User: The target is a CdiI immunity protein domain-containing protein from Burkholderiaceae.

Target sequence: MPVALYIDDNYHYQDTDYRSGPLNFDDLEAALAEARRIVDDFLAEARQPDRGAGELFTQFKMFGPDPWIVLPGDDSPTVPFSAWDYARERCRELCTGPSQ

Starting nanobody, numbered sequentially along the chain: QVQLQESGGGLVMTGGSLRLSCAVSGRTSRVFGMAWFRQAPGKEREFVSGMDWTSGITYSADSVKDRFTISRDKTKNTVYLQMNSLKPEDTAVYYCAAALINLLEDELEEDDFNYWGQGTQVTVSS

Predicted structure:
Amino acid sequence: MPVALYIDDNYHYQDTDYRSGPLNFDDLEAALAEARRIVDDFLAEARQPDRGAGELFTQFKMFGPDPWIVLPGDDSPTVPFSAWDYARERCRELCTGPSQ
Amino acid sequence: QVQLQESGGGLVMTGGSLRLSCAVSGRTSRVFGMAWFRQAPGKEREFVSGMDWTSGITYSADSVKDRFTISRDKTKNTVYLQMNSLKPEDTAVYYCAAALINLLEDELEEDDFNYWGQGTQVTVSS
């Protein structure tokens, strides 16, 4: 039974016309890996040499993808993965590098 | 989608109490934090009290932290704000808000909350 990944657009949040998906996966780990990749790809493109973690996270909050995952079965329960929590931590990790 | 509906507002005398309720419906497992904000006439909307859904840790603005208590009833998907020792300066429209992010003490701004209720008026008369 497939695990389904949906992607909302933070710029158009609450507007289901801008929702992508479902993308179907055989298991939860595969769906989580894709959700993280979607966020990581956005952050990599939004990163700039002078942009700190707070500024990068603000870009995610304004323009980023919001992937979320539902399990198969009754009521299609949502997996407790927060793309916003993930992005916040990744911004800190990406911007605390040894460059200085 | 998450929908929020506030209730429990009204007129109360200085020193009185009110309990606000916020019914949460829709895809409620997407909610990672809940908070109350308020907006007095002519002022910016401000944070009042919040609860991180995962840890249960609560946060309150200094002006209310010994008078207002946020709580939840998981069986009813309902969040409460118990307001005691009310003052005229507590007069405002109170909004319930839901976040897709676990709440941290220094990230309790409006743009950290994704869903909002319509608001309920609280008026504290002298």
């Amino acid at each position: 039974m497939p695990v389904a990944l949906y992607i909302d657009d933070n710029y158009h949040y609450q507007d289901t016309d801008y929702r992508s998906g479902p993308l179907n996966f055989d298991d939860l780990e595969a769906a989580l890996a894709e959700a993280r990749r979607i966020v990581d790809d956005f952050l990599a493109e939004a990163r700039q040499p002078d942009r700190g973690a707070g500024e990068l996270f603000t870009q995610f909050k304004m323009f980023g993808p919001d992937p979320w995952i539902v399990l198969p079965g009754d009521d299609s329960p949502t997996v407790p993965f927060s793309a916003w929590d993930y992005a916040r931590e990744r911004c800190r990790e990406l911007c605390t590098g040894p460059s200085q | 989608q998450v929908q929020l509906q506030e209730s429990g507002g009204g007129l109360v005398m200085t020193g009185g109490s009110l309990r606000l309720s916020c019914a949460v419906s829709g895809r409620t497992s997407r909610v990672f934090g809940m908070a109350w904000f308020r907006q007095a006439p002519g002022k910016e909307r401000e944070f009042v009290s919040g609860m991180d859904w995962t840890s249960g840790i609560t946060y309150s603005a200094d002006s209310v932290k010994d008078r207002f208590t946020i709580s939840r009833d998981k069986t009813k998907n309902t969040v409460y704000l118990q307001m005691n020792s009310l003052k005229p300066e507590d007069t405002a429209v109170y909004y319930c808000a839901a976040a897709l992010i676990n709440l941290l003490e220094d990230e309790l701004e409006e743009d950290d909350f994704n869903y909002w209720g319509q608001g309920t008026q609280v008026t504290v008369s002298s």

Expert: All the structures and changes in binding here come from prediction, not measurement.

User: The first trial is Asn102Phe + Leu104Ile, in the binder's CDR3. Asn102 lies against the target's Asp85 and hydrogen-bonds through its backbone to Asp85 and Arg88, while Leu104 rests on Arg88. What's the verdict?

Expert: Unfavourable, with far weaker predicted binding, so the starting design remains the reference. The variant has no reliable pose. A bulky ring may fit poorly against this charged helix, but the two mutations can't be judged separately.

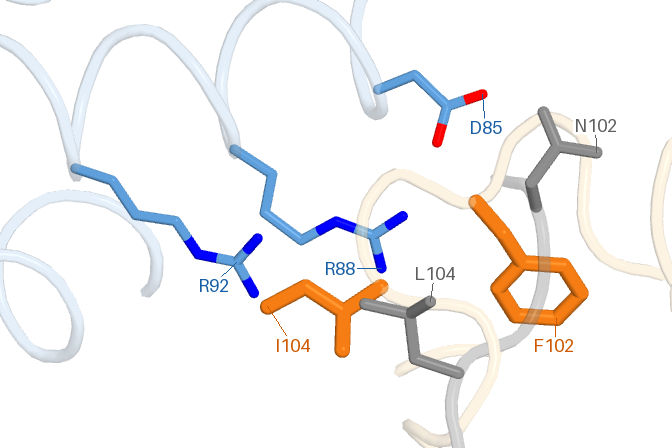
Asn102Phe + Leu104Ile overlaid on the reference pose near the target's Asp85, Arg88 and Arg92, with old side chains gray, new ones orange and target residues blue. These views use one predicted model apiece and draw its polar contacts as dashes; the text counts only contacts that most of the models share.

User: Next is Asn102Glu + Glu107Asp. The binder's Asn102 sits at the target's Asp85 and Arg88, and Glu107 forms salt bridges with Arg88 and Arg92. Is this a worse binder than the reference?

Expert: Yes, it's predicted to bind far worse, and its placement is uncertain. Glu102 could be repelled by Asp85, or the shorter Asp107 could struggle to reach the arginines.

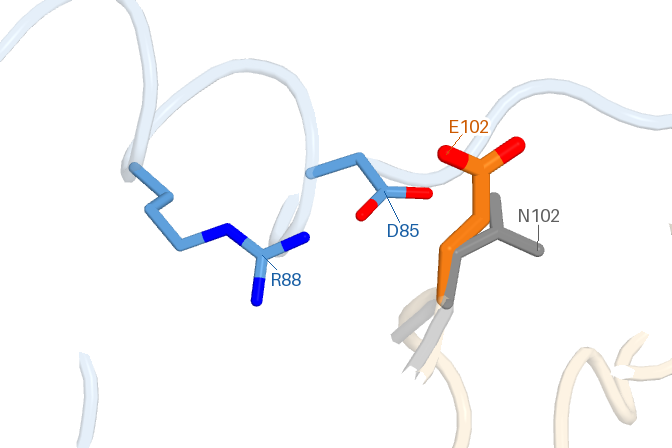
Asn102Glu overlaid on the reference pose beside the target's Asp85 and Arg88.

User: Asn102Lys alone changes the same residue facing the target's Asp85 and Arg88. Would you keep it or drop it?

Expert: Drop it; predicted binding suffers badly, and no dependable pose emerges. Lysine might seem a partner for Asp85, but Arg88 is close too, and a long side chain may not fit where the binder's backbone approaches the helix.

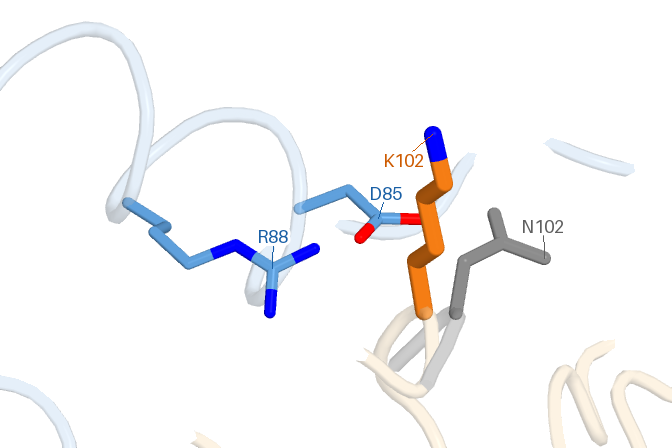
Asn102Lys overlaid on the reference pose beside the target's Asp85 and Arg88.

User: In the binder's CDR1, Phe32 rests on the target's Pro80 and Ser82. Gain, loss or no change from Phe32Ser?

Expert: A large predicted loss. The variant can't be placed with confidence, but serine probably offers too little surface to replace a ring lying against this target loop.

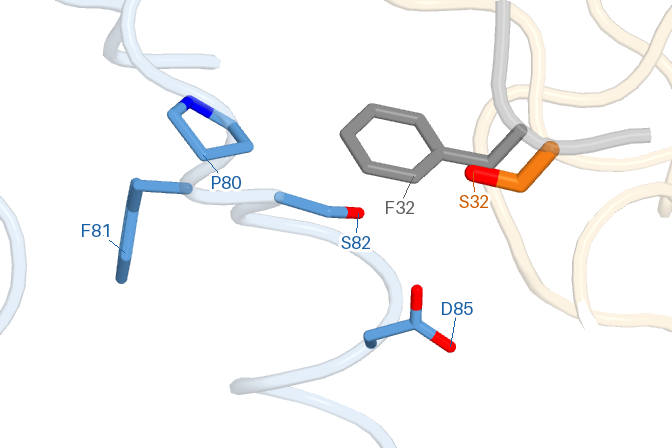
Phe32Ser near the target's Pro80, Phe81, Ser82 and Asp85.

User: The binder's Ile101 nestles among the target's Phe57, Trp84, Asp85 and Arg88, with Asn102 alongside at Asp85 and Arg88. Can Ile101Phe + Asn102Ser out-bind the reference?

Expert: No, it falls short in the prediction, with no trustworthy pose. Phenylalanine may crowd the space that isoleucine fills, though this trial doesn't separate its effect from the serine's.

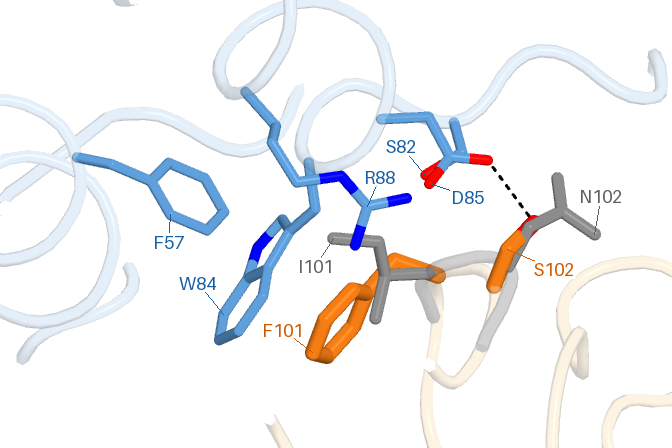
Ile101Phe + Asn102Ser among the target's Phe57, Trp84, Asp85 and Arg88.

User: Asp112 in the binder's CDR3 forms a salt bridge with the target's Lys61. What's the verdict on Asp112His?

Expert: Neutral. Predicted binding is about the same, and the reference stays. His112 leans on Lys61 without a salt bridge. The binder's Asp111 also pairs with that lysine in the reference, which may make Asp112's charge dispensable.

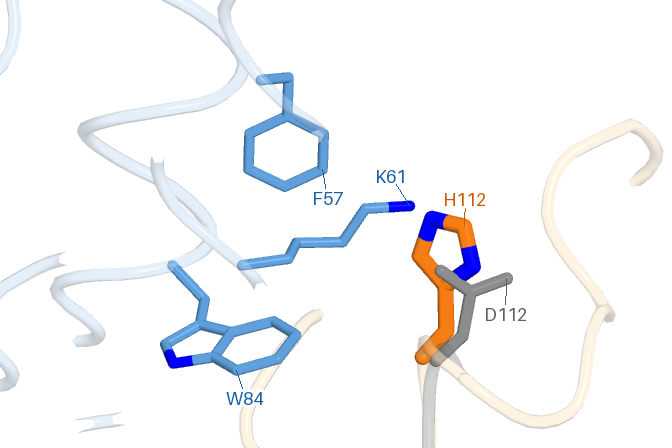
Asp112His near the target's Phe57, Lys61 and Trp84.

User: The binder's Leu104 lies against the target's Arg88. Is the binder worse after Leu104Lys?

Expert: Yes, it's expected to bind worse. Its pose is unresolved, but a plausible cause is the positive charge brought close to the target's Arg88 and Arg92.

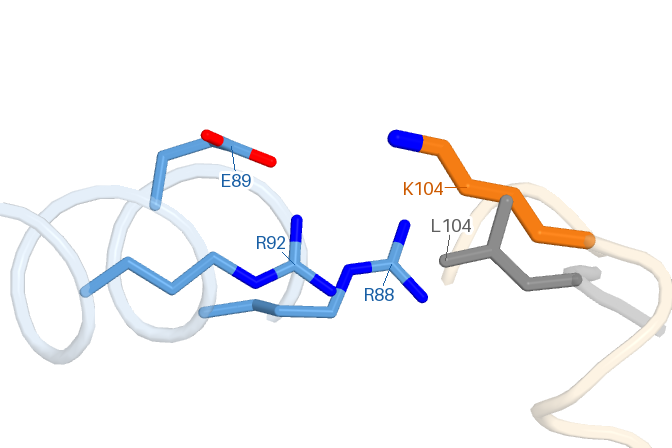
Leu104Lys near the target's Arg88, Glu89 and Arg92.

User: Phe32Trp enlarges the binder's ring that rests on the target's Pro80 and Ser82. Keep or drop?

Expert: Drop it; modelled binding suffers, though less than with serine. There's no reliable pose to inspect. With smaller and larger replacements both losing, the site seems to favour something of phenylalanine's size and shape.

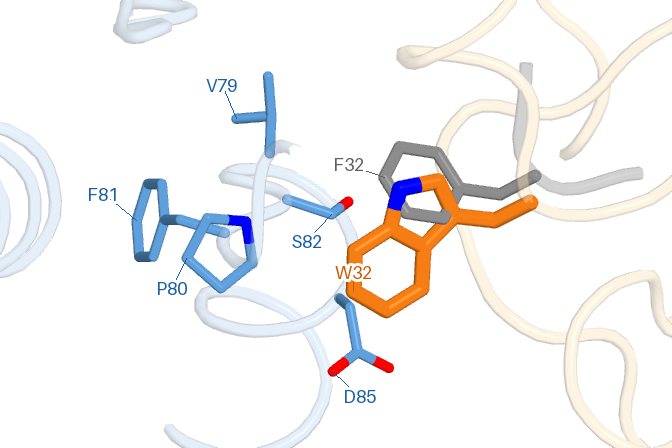
Phe32Trp beside the target's Val79, Pro80, Phe81, Ser82 and Asp85.

User: Arg30 in the binder's CDR1 forms salt bridges with the target's Asp8 and Asp66 and lies against Trp68 and Thr78. Gain, loss or no change from Arg30Gly?

Expert: Loss, and the prediction makes it a large one, with the binder's position left uncertain. Glycine offers neither a charge for those aspartates nor a side chain to cover Trp68, so CDR1 probably loses an anchor on the target's strands.

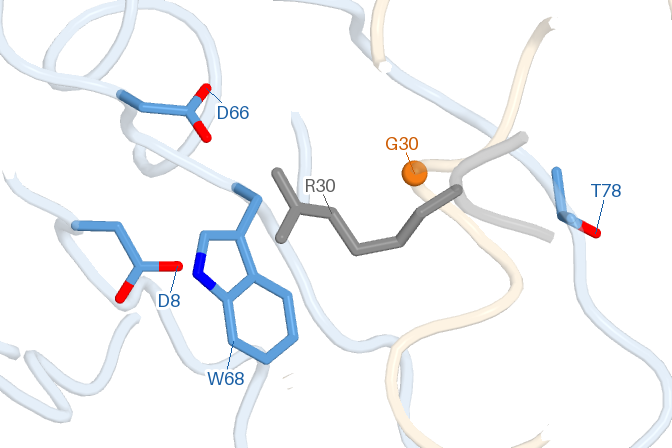
Arg30Gly near the target's Asp8, Asp66, Trp68 and Thr78.

User: The binder's Asn114, late in CDR3, touches the target's Trp84 and hydrogen-bonds through its backbone to Gln14. Can Asn114Thr out-bind the reference?

Expert: Yes, it's predicted to, and it becomes the reference. Thr114 settles against the target's Tyr13 in place of the old contacts, and the binder's Asn102 gains a further hydrogen bond to Asp85. Threonine's methyl group may suit the aromatic ring, and CDR3 may sit better as a whole.

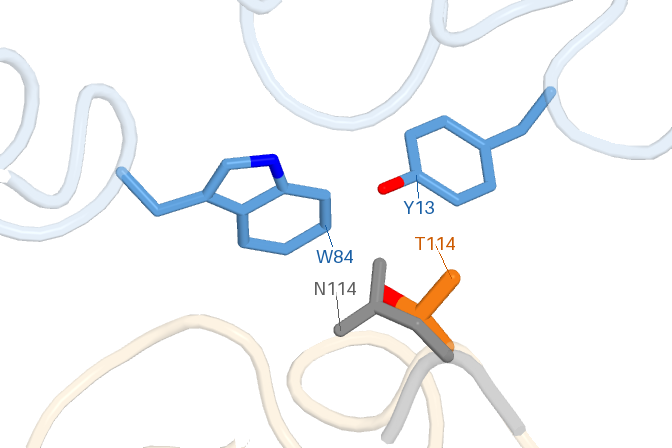
Asn114Thr with the target's Tyr13 and Trp84.

User: On this new reference, the binder's Asp112 still pairs with the target's Lys61. What's the verdict on Asp112Ser?

Expert: Neutral. Computed binding is essentially unchanged, so Asp112 stays. Ser112 only grazes the target's Lys61 and Trp84. As with histidine, giving up this salt bridge seems to cost little.

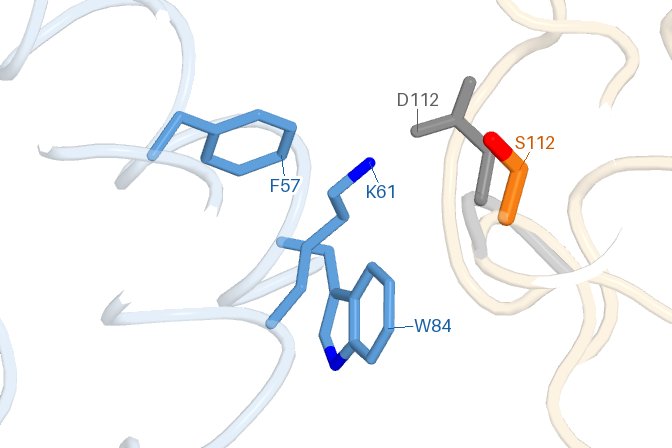
Asp112Ser near the target's Phe57, Lys61 and Trp84.

User: Ile101Gln replaces the binder's isoleucine lying among the target's Phe57, Trp84, Asp85 and Arg88. Does that make a worse binder than the reference?

Expert: No, it's predicted to bind about the same, and the mutation isn't carried forward. Gln101 still lies against Trp84 and hydrogen-bonds to Arg88. That polar contact may make up for the lost packing with Phe57 and Asp85.

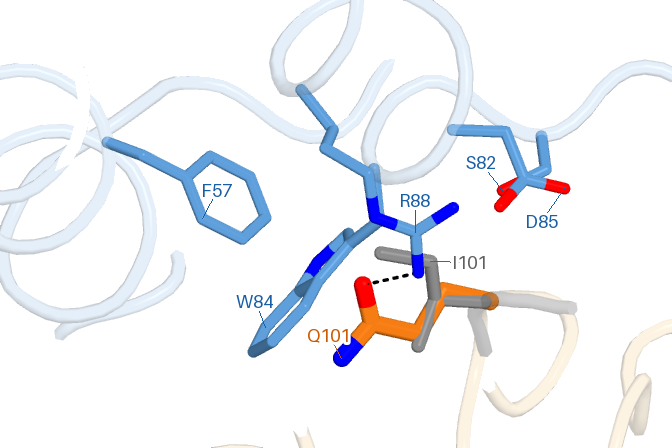
Ile101Gln among the target's Phe57, Trp84, Asp85 and Arg88.

User: Ser29 in the binder's CDR1 just brushes the target's Thr78. Would you keep Ser29Lys or drop it?

Expert: Keep it; predicted binding improves, making this the reference. Lys29 forms salt bridges with the target's Asp8 and Asp66 and lies against Trp68, the role Arg30 has in the starting design. Its long chain and charged tip suit an aromatic ring beside acids, apparently enough to outweigh the like charge of the target's nearby Arg19.

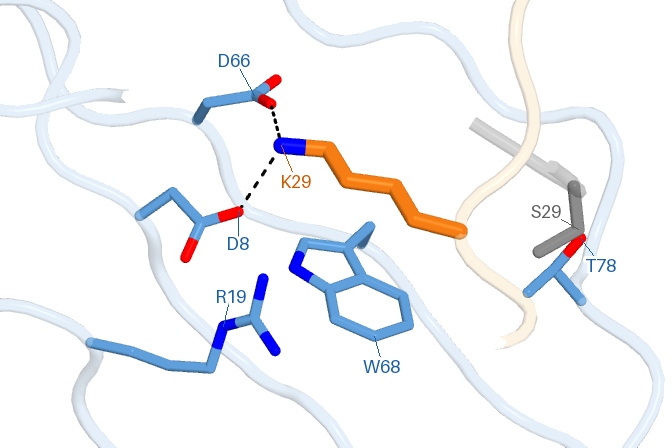
Ser29Lys, with the old binder overlaid on the new pose, near the target's Asp8, Arg19, Asp66, Trp68 and Thr78.

User: Next is Ile101Arg + Asn102Leu. The binder's Ile101 contacts the target's Phe57, Trp84, Asp85 and Arg88, and Asn102 hydrogen-bonds to Asp85 and Arg88. Gain, loss or no change?

Expert: A large loss in predicted binding, with no convincing pose. Arg101 would bring positive charge close to the target's Arg88, and leucine has no side-chain hydrogen bond to offer Asp85. Either or both could be responsible.

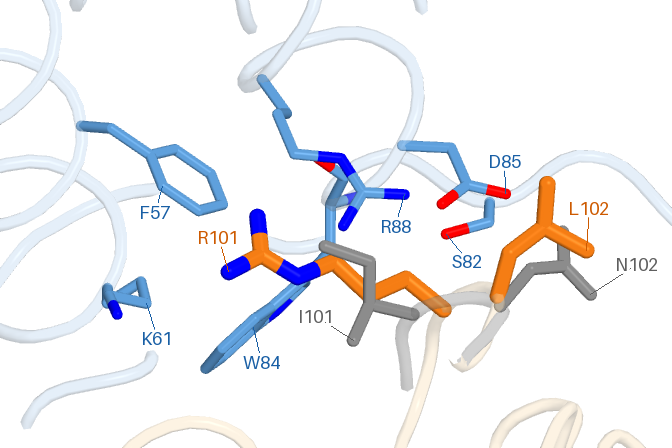
Ile101Arg + Asn102Leu overlaid on the reference pose near the target's Phe57, Lys61, Trp84, Asp85 and Arg88.

User: With Lys29 in place, the binder's Arg30 now rests on the target's Pro80, while Asn102 holds Asp85 and Arg88 by hydrogen bonds. Can Arg30Pro + Asn102Ser out-bind the reference?

Expert: Yes, it can in the prediction, and both mutations enter the reference. Pro30 lies against the target's Trp68, and Ser102 preserves the hydrogen bonds with a smaller side chain. Proline packs well on aromatic rings and may stiffen CDR1. Unlike in the glycine trial, Lys29 now serves the aspartates, which probably frees Arg30 for replacement. Neither mutation can be credited alone, and Ser102 also appears in the weaker Phe101 variant.

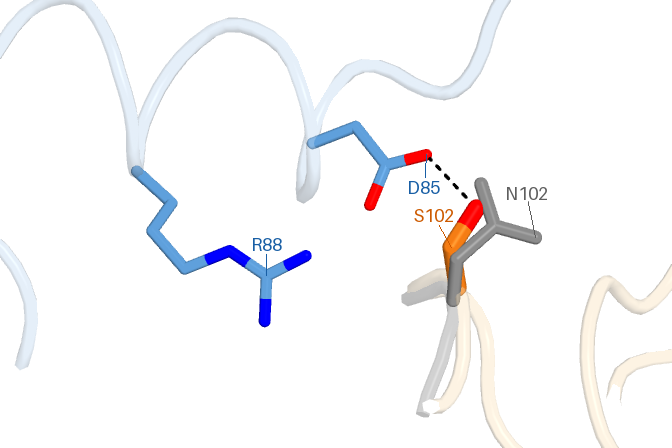
Asn102Ser beside the target's Asp85 and Arg88.

User: The binder's Phe32 now sits against the target's Phe81 and Ser82. What's the verdict on Phe32Leu?

Expert: Unfavourable, with weaker predicted binding. Leu32 makes only glancing contact with the target's Ser82 and Asp85, and the binder's Glu107 loses its salt bridge to Arg88. Being hydrophobic seems insufficient here, as leucine lacks the ring's reach and flat face.

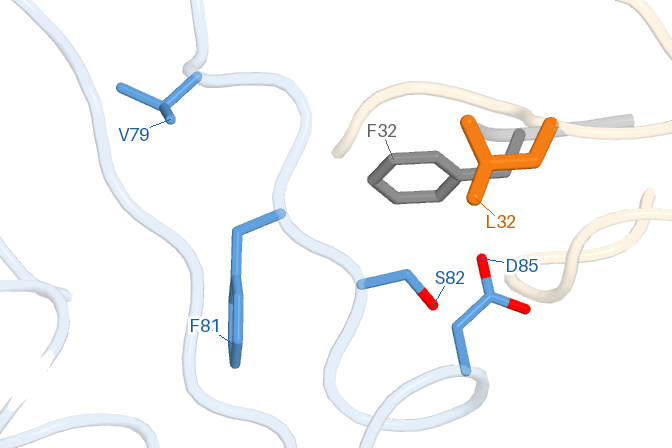
Phe32Leu near the target's Val79, Phe81, Ser82 and Asp85.

User: The binder's Ile101 still touches the target's Phe57, Trp84, Asp85 and Arg88, while Leu104 now only skims Arg88. Is the binder worse after Ile101His + Leu104Glu?

Expert: Yes, it's predicted to bind worse. His101 keeps contact with Phe57 and Trp84 but loses Asp85 and Arg88. Glu104 forms salt bridges with Arg88 and Arg92, the binder's Glu107 gains packing against Arg88, and its Gln1 hydrogen-bonds to the backbone of the target's Tyr13. Those additions don't explain a loss. Poorer packing at 101 might, but neither mutation is tested alone.

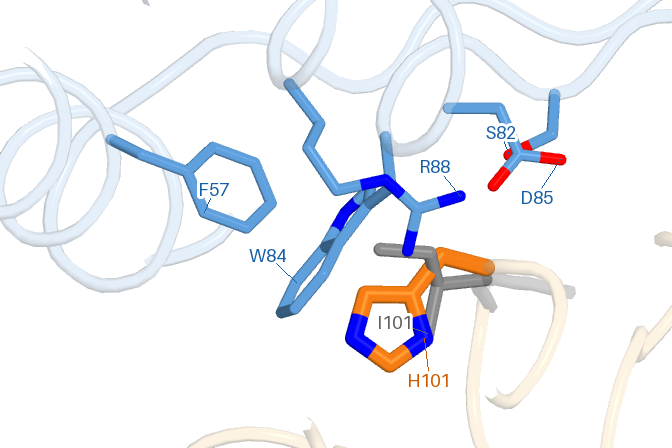
Ile101His among the target's Phe57, Trp84, Asp85 and Arg88.

User: Phe32Lys replaces the binder's ring on the target's Phe81 and Ser82 with a charged chain. Keep or drop?

Expert: Drop it; predicted binding suffers greatly. Lys32 touches Ser82 and forms a salt bridge with the target's Asp85, but loses Phe81. The ion pair appears a poor substitute for the ring's fit against this loop.

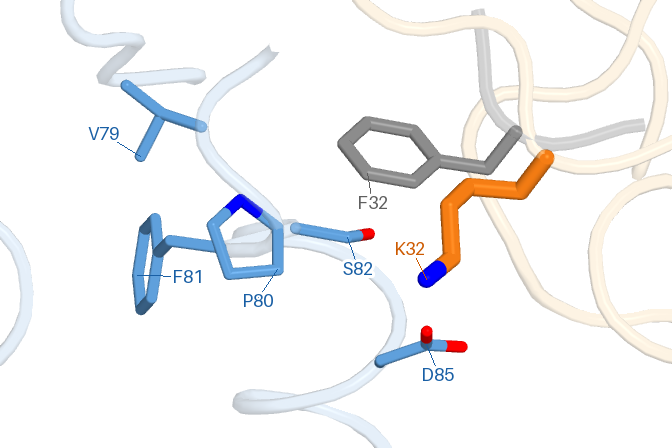
Phe32Lys near the target's Val79, Pro80, Phe81, Ser82 and Asp85.

User: The binder's Ser102 hydrogen-bonds to the target's Asp85, and its backbone bonds to both Asp85 and Arg88. Gain, loss or no change from Ser102Asp?

Expert: A large predicted loss. Asp102 retains the backbone bonds, but gives up the additional hydrogen bond and puts a negative charge against Asp85. Repulsion is the likely cause, since aspartate is almost the same size as the asparagine this site accommodates.

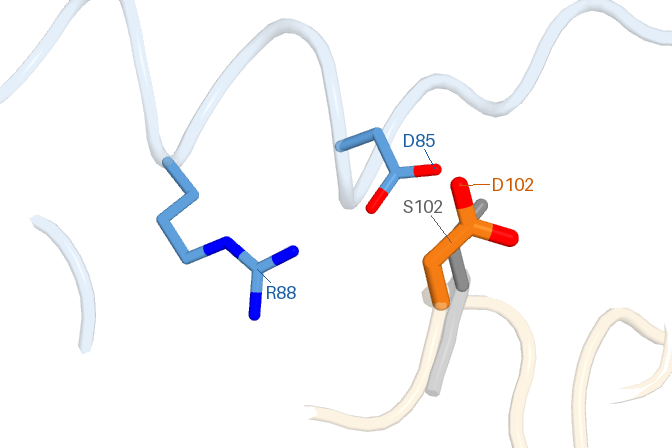
Ser102Asp beside the target's Asp85 and Arg88.

User: Which design is best overall?

Expert: The one carrying Ser29Lys + Arg30Pro + Asn102Ser + Asn114Thr. It's predicted to bind far better than the starting nanobody, and its modelled interface is moderately confident.

Final sequence: QVQLQESGGGLVMTGGSLRLSCAVSGRTKPVFGMAWFRQAPGKEREFVSGMDWTSGITYSADSVKDRFTISRDKTKNTVYLQMNSLKPEDTAVYYCAAALISLLEDELEEDDFTYWGQGTQVTVSS

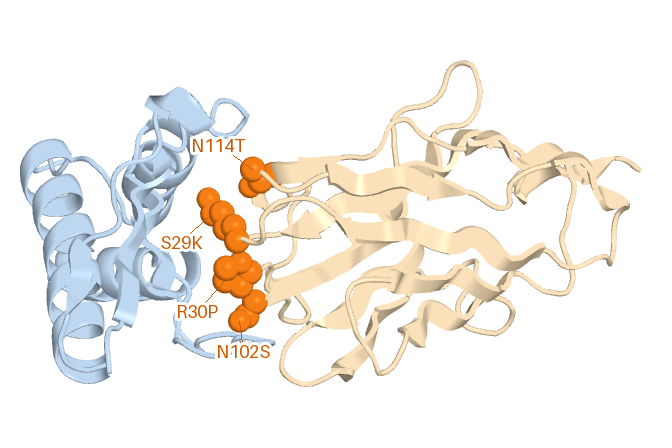
The whole final complex, with the target pale blue, the binder pale orange and side chains that differ from the start as orange spheres.

User: What does this target want from a binder?

Expert: In CDR1, the predictions favour a long, positive side chain reaching the target's Asp8 and Asp66, with packing against Trp68. The binder's Lys29 and Pro30 provide these together. Position 32 favours phenylalanine against the target's loop around Phe81 and Ser82, ahead of serine, leucine, lysine and tryptophan.

In CDR3, the binder's backbone at 100 and 102 hydrogen-bonds to the target's Ser82, Asp85 and Arg88. Isoleucine at 101 fits against the target's Phe57 and Trp84, and glutamine does about as well. Position 102 favours a small, neutral, polar residue such as serine or asparagine, and 114 favours threonine against the target's Tyr13. The binder's Glu107 meets the target's Arg88 and Arg92, while Glu109, Asp111 and Asp112 gather at Lys61, though the charge at 112 seems optional.

The predictions argue against charged or bulky side chains at 102, lysine at 104, and leaving the target's Asp8 and Asp66 without a positive partner. They also caution against trading close packing for a salt bridge, as lysine does at 32.